The target was a DUF3263 domain-containing protein from Actinomycetes, possibly a single domain of it.

Target sequence: MLSAQDRAALDLEARFWHFAGTKEMAIRRELGESPIRHYQRVVRLLGDPEAIAYAPMTCARLRAVLERRQRRVA

Starting minibinder sequence: MSKEAKELLELIFEYLKKQGEEEKIDKFEKRFKRMASEFKDEFEKDVAEFLKDYKKKSPKTRELTMKIFAALFKESIELEEEEEEEQ

Backbone model:
Amino acid sequence: MLSAQDRAALDLEARFWHFAGTKEMAIRRELGESPIRHYQRVVRLLGDPEAIAYAPMTCARLRAVLERRQRRVA
Amino acid sequence: MSKEAKELLELIFEYLKKQGEEEKIDKFEKRFKRMASEFKDEFEKDVAEFLKDYKKKSPKTRELTMKIFAALFKESIELEEEEEEEQ
């Protein structure tokens, strides 16, 4: 079951970010978490079918980041 | 940094070496240490929880976990590099 915090983390990742510092400030101010905690949450959510059902395009984008680097090496 | 924080950093370094991305180790270390300095006890607590959860996973799941975690870190580093180049 997705918590409100889980959904908020996915909503944050759905936003377009130009600057890493601005994203980290939003994580602290809007989610109340360190970037480590946030990344840990996202890692768990990318493997959670309910998170994928909630934010399919966001999860697909994040997974595509992983595949971009792997395909280049192959 | 705590013992747990160093352990996580070493896991990230081992992952980067396996991926042939050893040249990124210095940038990962700098960013990791910056987070530790800015978040202090909160960072240490979060790292300890990450490792506790990570160690409960199967070897296959741990590999996937580190792959995703490192990719999110790399995205953050890439955004930082673009900022520097555009200035």

All structures were predicted, and every reported effect was computed from them rather than measured.

## Trial 1: Glu42 to Tyr

Predicted binding after mutation of binder Glu42 to Tyr was on par with that of the starting design, which remained the parent sequence. This loop glutamate had only grazed target Gly32, Glu33 and Ser34. The tyrosine rested against target Arg28 and Gly32, but these contacts brought no evident advantage.

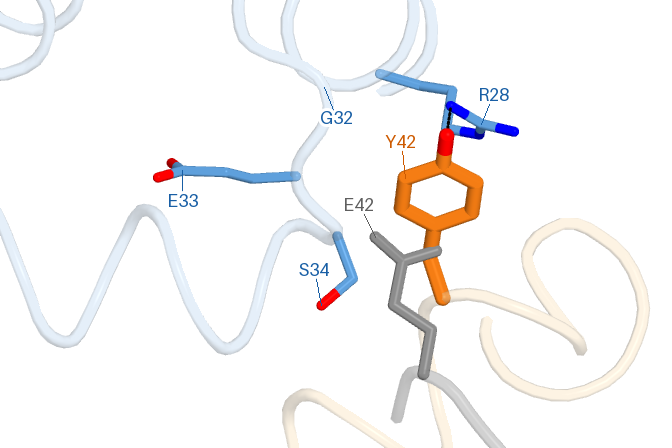
Binder Glu42 to Tyr, with the old side chain in gray, the new one in orange and target Arg28, Gly32, Glu33 and Ser34 in blue. Only one of the repeated predictions is pictured each time, with dashes for its possible hydrogen bonds; only those that persist from model to model count as bonds in the text.

## Trial 2: Glu42 to Ile

Incorporating Glu42 to Ile into the binder was predicted to boost affinity, and the mutation was carried forward. The isoleucine packed against target Ser34, which the glutamate had scarcely reached, and binder Leu8 gained contact with target Ile36. Since tyrosine had also removed the negative charge, the benefit probably owed something to the fit of a compact, branched hydrophobic side chain.

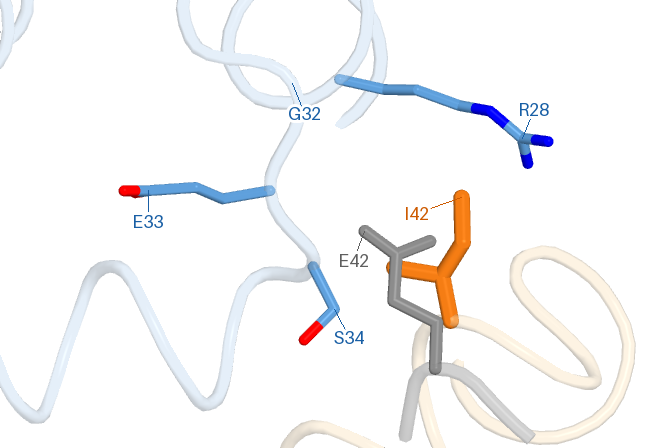
Binder Glu42 to Ile beside target Arg28, Gly32, Glu33 and Ser34.

## Trial 3: Phe39 to Met

Modelling binder Phe39 to Met suggested poorer binding, so the parent sequence was kept. In helix 2, the phenylalanine had lain against target Glu24, Arg28, Ser34 and Pro35. Methionine lost the Glu24 contact while retaining the rest. A flexible chain may have covered this surface less well than a broad, rigid ring.

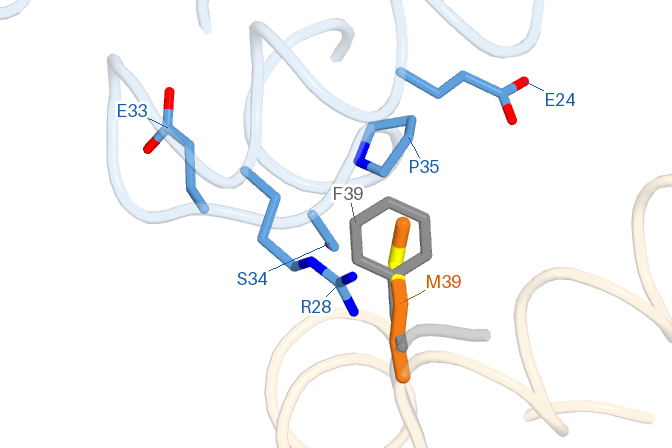
Binder Phe39 to Met with target Glu24, Arg28, Ser34 and Pro35.

## Trial 4: Met35 to Gln and Phe39 to Tyr

Together, the binder mutations Met35 to Gln and Phe39 to Tyr sharply reduced predicted affinity and were discarded. Met35 had contacted target Pro35 and Tyr39, sharing the proline with binder Phe39 one helical turn away. The variant could not be placed reliably on the target, leaving its contacts unknown. Polar groups may have been costly to bury here, although neither mutation could be blamed individually.

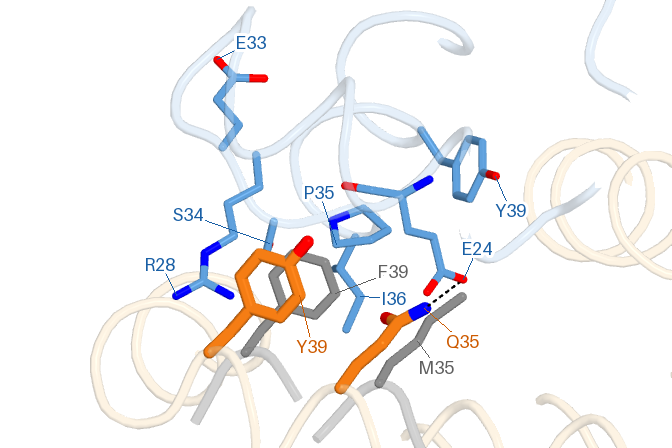
Binder Met35 to Gln and Phe39 to Tyr near target Glu24, Arg28, Pro35 and Tyr39.

## Trial 5: Glu38 to Arg and Glu75 to Arg

With binder Glu38 to Arg and Glu75 to Arg, computed binding was better than that of the parent sequence, and both were retained. Glu38 had sat near the similarly charged target Glu24, whereas Arg38 formed a salt bridge with it and contacted target Met25. In helix 4, Glu75 had only brushed target Lys23; Arg75 lay against target Val65, though close to the positive target Arg68.

Binder Asp41 and Ile42 also engaged target Arg28, through a salt bridge and packing respectively, while binder Glu49 lost its bridge to target Arg37. Turning repulsion into attraction at target Glu24 was a plausible source of the gain, but the mutations were not tested separately.

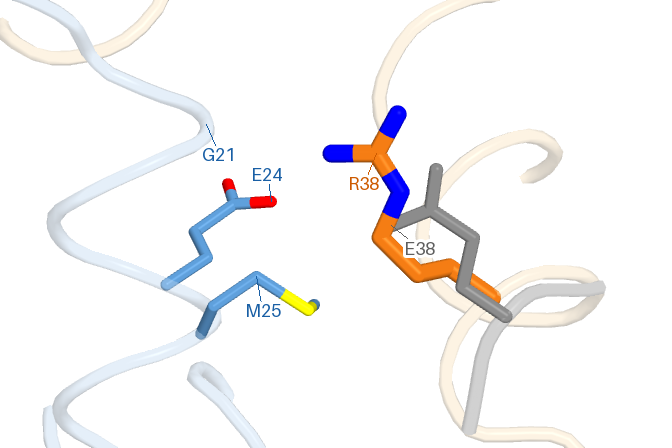
Binder Glu38 to Arg with target Gly21, Glu24 and Met25.

## Trial 6: Arg31 to Gln

Introducing Arg31 to Gln in binder helix 2 was expected to reduce affinity, and it was not adopted. The arginine had formed a salt bridge with target Glu24, while glutamine made no persistent contact. Among other shifts, binder Leu72 and Phe73 lost their contacts with target Val42 and Tyr39, respectively. The result suggested that positive charge here mattered even with binder Arg38 present.

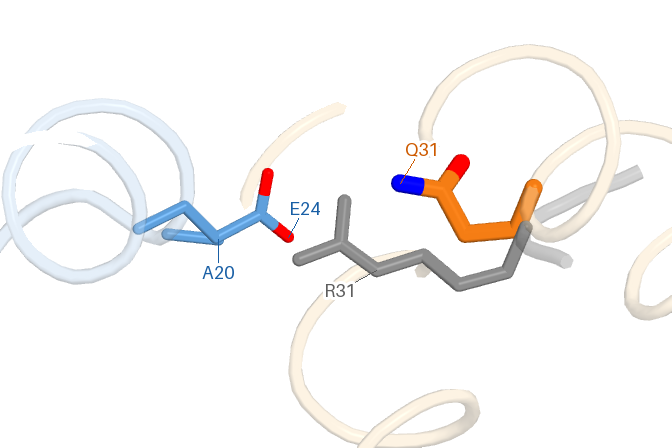
Binder Arg31 to Gln near target Ala20 and Glu24.

## Trial 7: Ala71 to Ser

Evaluating binder Ala71 to Ser suggested unchanged predicted binding, and the parent sequence stood. Both residues touched target Leu66, so this helix 4 site appeared to tolerate a small polar side chain. A salt bridge between binder Glu78 and target Arg68 disappeared without evident cost.

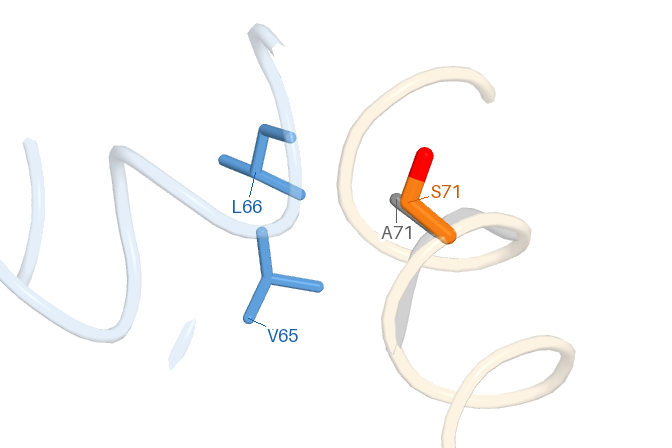
Binder Ala71 to Ser beside target Val65 and Leu66.

## Trial 8: Ile68 to Leu

The binder Ile68 to Leu substitution lowered modelled affinity and was dropped. Isoleucine had contacted target Val43 and Leu66, and leucine additionally reached target Tyr39 and Val42. However, binder Thr65, Ala71 and Leu72 lost their respective contacts with target Val43, Leu66 and Val42. Moving the side chain's branch point may have unsettled the surrounding helix, outweighing the local gain.

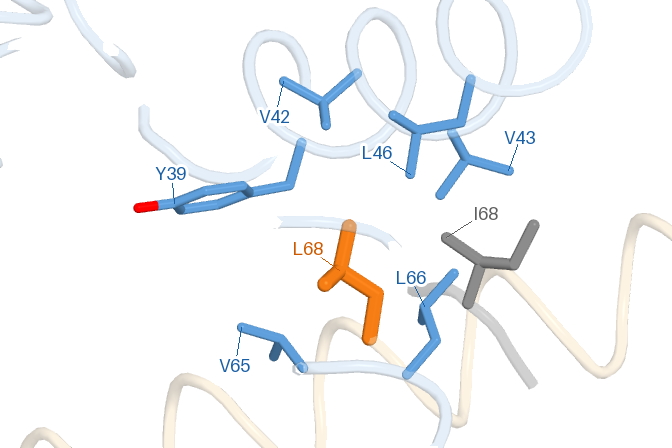
Binder Ile68 to Leu among target Tyr39, Val42, Val43 and Leu66.

## Trial 9: Glu80 to Lys

After binder Glu80 to Lys, predicted binding matched that of the parent sequence, which was kept. Either side chain made only glancing contact with target Ala20, and neither had a charged target partner, which may explain the tolerance of charge reversal. Binder Leu79 gained contacts with target Trp17, His18 and Phe19 to no apparent benefit.

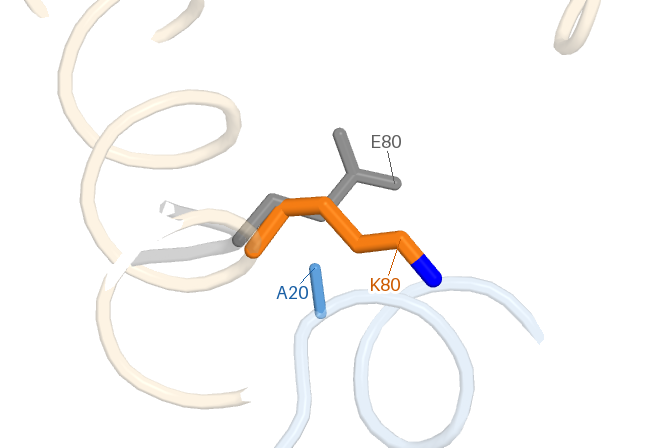
Binder Glu80 to Lys near target Ala20.

## Trial 10: Lys56 to Ser

Incorporating Lys56 to Ser in binder helix 3 was not predicted to alter affinity, and the lysine stayed. Neither residue engaged the target consistently, as expected for a position outside the interface. Binder Leu79 again picked up a contact with target Phe19.

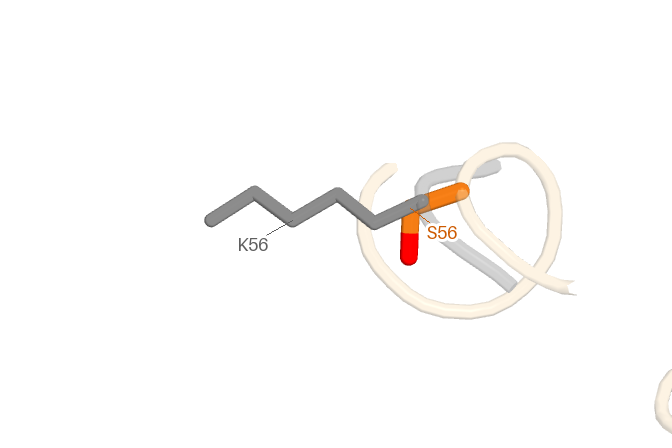
Binder Lys56 to Ser, with no target residue near enough to be drawn.

## Trial 11: Leu8 to Phe and Asp46 to Tyr

Modelling binder Leu8 to Phe with Asp46 to Tyr suggested far poorer binding, and both were rejected. Leu8 had touched target Ile36. Asp46, in helix 3, had hydrogen bonded to the backbone and side chain of target Ser34 while resting against target Ile36 and Arg37. No dependable bound arrangement emerged for the variant. Tyrosine probably could not reproduce the short aspartate's bonding geometry, and either new ring might have crowded target Ile36, but their effects could not be separated.

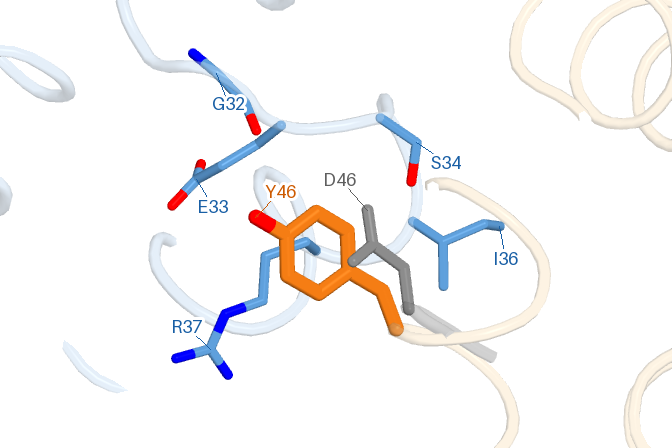
Binder Asp46 to Tyr, overlaid on the parent's pose, with target Ser34, Ile36 and Arg37.

## Trial 12: Arg38 to His and Phe39 to Tyr

The paired binder substitutions Arg38 to His and Phe39 to Tyr reduced computed affinity and were not kept. Histidine, shorter and mostly uncharged, lost the arginine's salt bridge to target Glu24 and its contact with target Met25. The new tyrosine still lay against target Arg28, Ser34 and Pro35 and hydrogen bonded to the backbone of target Glu24. Binder Asp41 and Ile42, however, disengaged from target Arg28. The lost salt bridges offered a likely explanation, though the tyrosine may also have contributed.

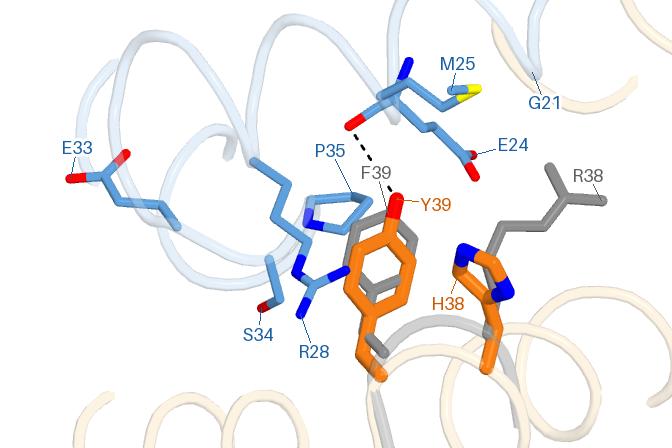
Binder Arg38 to His and Phe39 to Tyr with target Glu24, Met25, Arg28, Ser34 and Pro35.

## Trial 13: Gln19 to Ala

Modelled binding after binder Gln19 to Ala was comparable to that of the parent sequence, which remained in place. Neither residue at this helix 1 position held a contact with the target, so removing the amide presumably left the interface undisturbed.

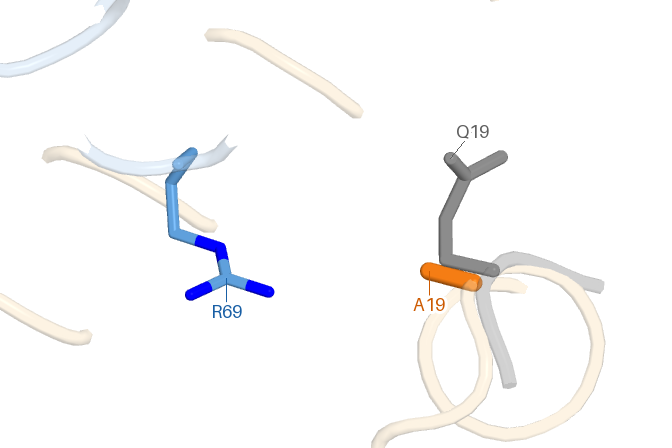
Binder Gln19 to Ala with target Arg69.

## Trial 14: Asp46 to Asn and Glu83 to Leu

Introducing binder Asp46 to Asn and Glu83 to Leu was predicted to reduce affinity greatly, and neither was retained. In the parent, Asp46 had hydrogen bonded to target Ser34 beside target Arg37, and Glu83 had leaned on target Phe19. The variant's placement was too uncertain to assign contacts. Asparagine preserves aspartate's size but removes its charge and replaces an acceptor oxygen with a donor group. Together with trial 11, this pointed to a need for Asp46, although neither trial changed it alone.

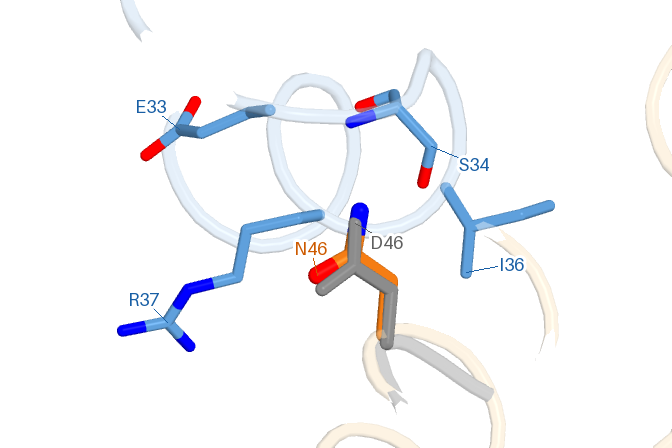
Binder Asp46 to Asn, overlaid on the parent's pose, with target Glu33, Ser34, Ile36 and Arg37.

## Trial 15: Phe73 to Ser

The prediction for binder Phe73 to Ser suggested weaker binding, so the phenylalanine was kept. Its ring had packed against target Tyr39, whereas serine found no lasting partner. Binder Val47, Thr65 and Ala71 also lost contacts with target Ile36, Val43 and Leu66, respectively, and new contacts elsewhere did not compensate. The ring may therefore have helped to seat the wider hydrophobic face.

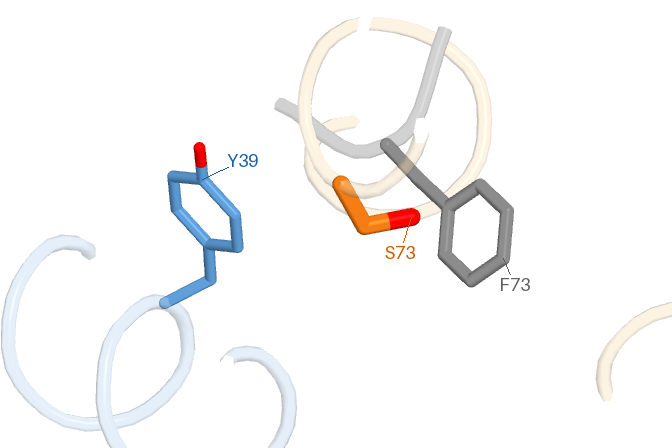
Binder Phe73 to Ser beside target Tyr39.

## Trial 16: Ser76 to Asp

The binder Ser76 to Asp substitution enhanced predicted affinity and entered the parent sequence. Serine had only skimmed target Ala20 and Tyr39. Aspartate formed a salt bridge with target Lys23 and a hydrogen bond with target Tyr39, suggesting that a carboxylate suited the neighbouring amine and hydroxyl. Binder Arg31 also gained a hydrogen bond to that tyrosine, and binder Phe32 and Met35 met target Ile36.

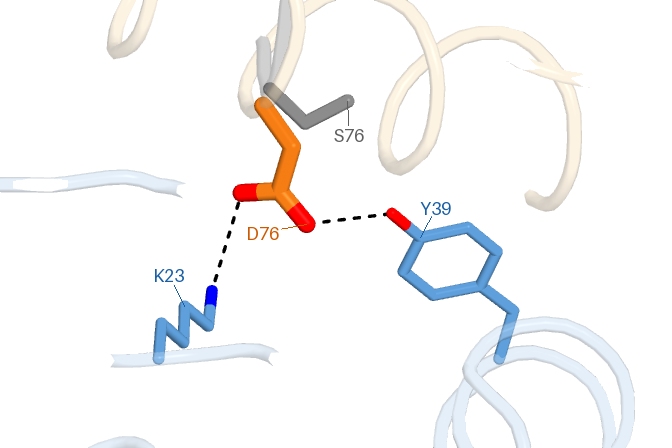
Binder Ser76 to Asp with target Lys23 and Tyr39.

## Trial 17: Met35 to Leu and Ala70 to Val

With binder Met35 to Leu and Ala70 to Val, predicted binding surpassed that of the parent sequence, and both were accepted. Methionine had contacted target Pro35 and Ile36; leucine kept the proline contact and reached target Glu24 in place of Ile36. Neither residue at binder position 70 engaged the target steadily. Leucine may have fitted better, or valine may have altered the binder's own packing, but the contacts did not settle the cause.

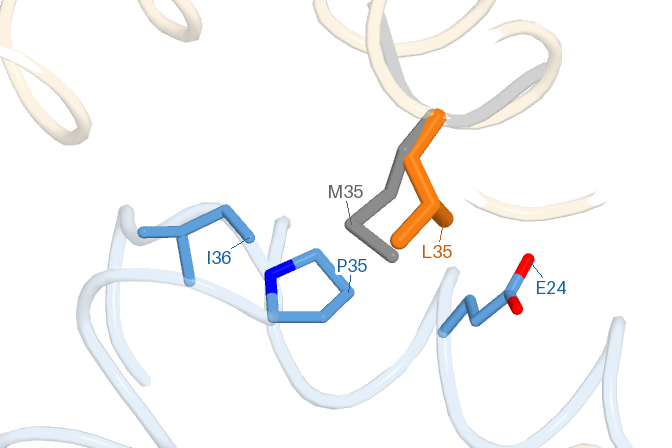
Binder Met35 to Leu near target Glu24, Pro35 and Ile36.

## Final design and target preferences

The best design came from trial 17 and was predicted to bind far better than the start. It carried Met35 to Leu, Glu38 to Arg, Glu42 to Ile, Ala70 to Val, Glu75 to Arg and Ser76 to Asp.

Final sequence: MSKEAKELLELIFEYLKKQGEEEKIDKFEKRFKRLASRFKDIFEKDVAEFLKDYKKKSPKTRELTMKIFVALFKRDIELEEEEEEEQ

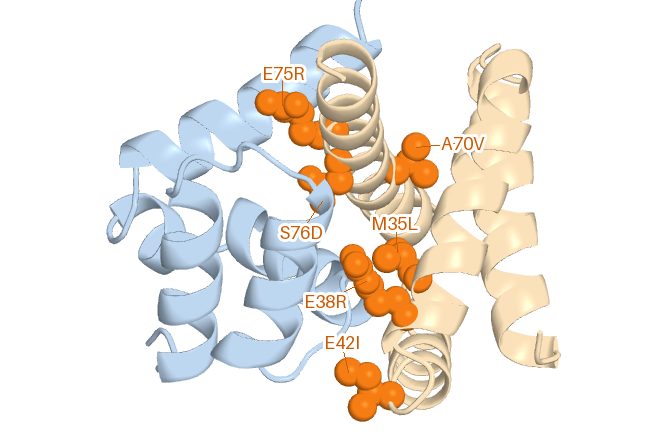
The final complex, with the target in pale blue, the binder in pale orange and side chains differing from the start as orange spheres.

The predictions favored charges matched to local partners. Binder Arg31, Arg34 and Arg38 all formed salt bridges with target Glu24 in the final model, while binder Asp41 paired with target Arg28. Aspartate was preferred at binder position 76, facing target Lys23 and Tyr39, and apparently at 46, facing target Ser34.

They also favored hydrophobic side chains of particular shapes: binder Phe39, and probably Leu35, over target Pro35; binder Ile42 beside target Ser34; binder Ile68 against target Val43 and Leu66; and binder Phe73 on target Tyr39. Binder positions 19, 56, 71 and 80 tolerated the substitutions tried.

The predictions argued against replacing binder Arg31 with a neutral residue, removing the ring at 39 or 73, or exchanging Ile68 for leucine. The largest predicted losses came from paired mutations that replaced binder Asp46 or added polar groups at both 35 and 39.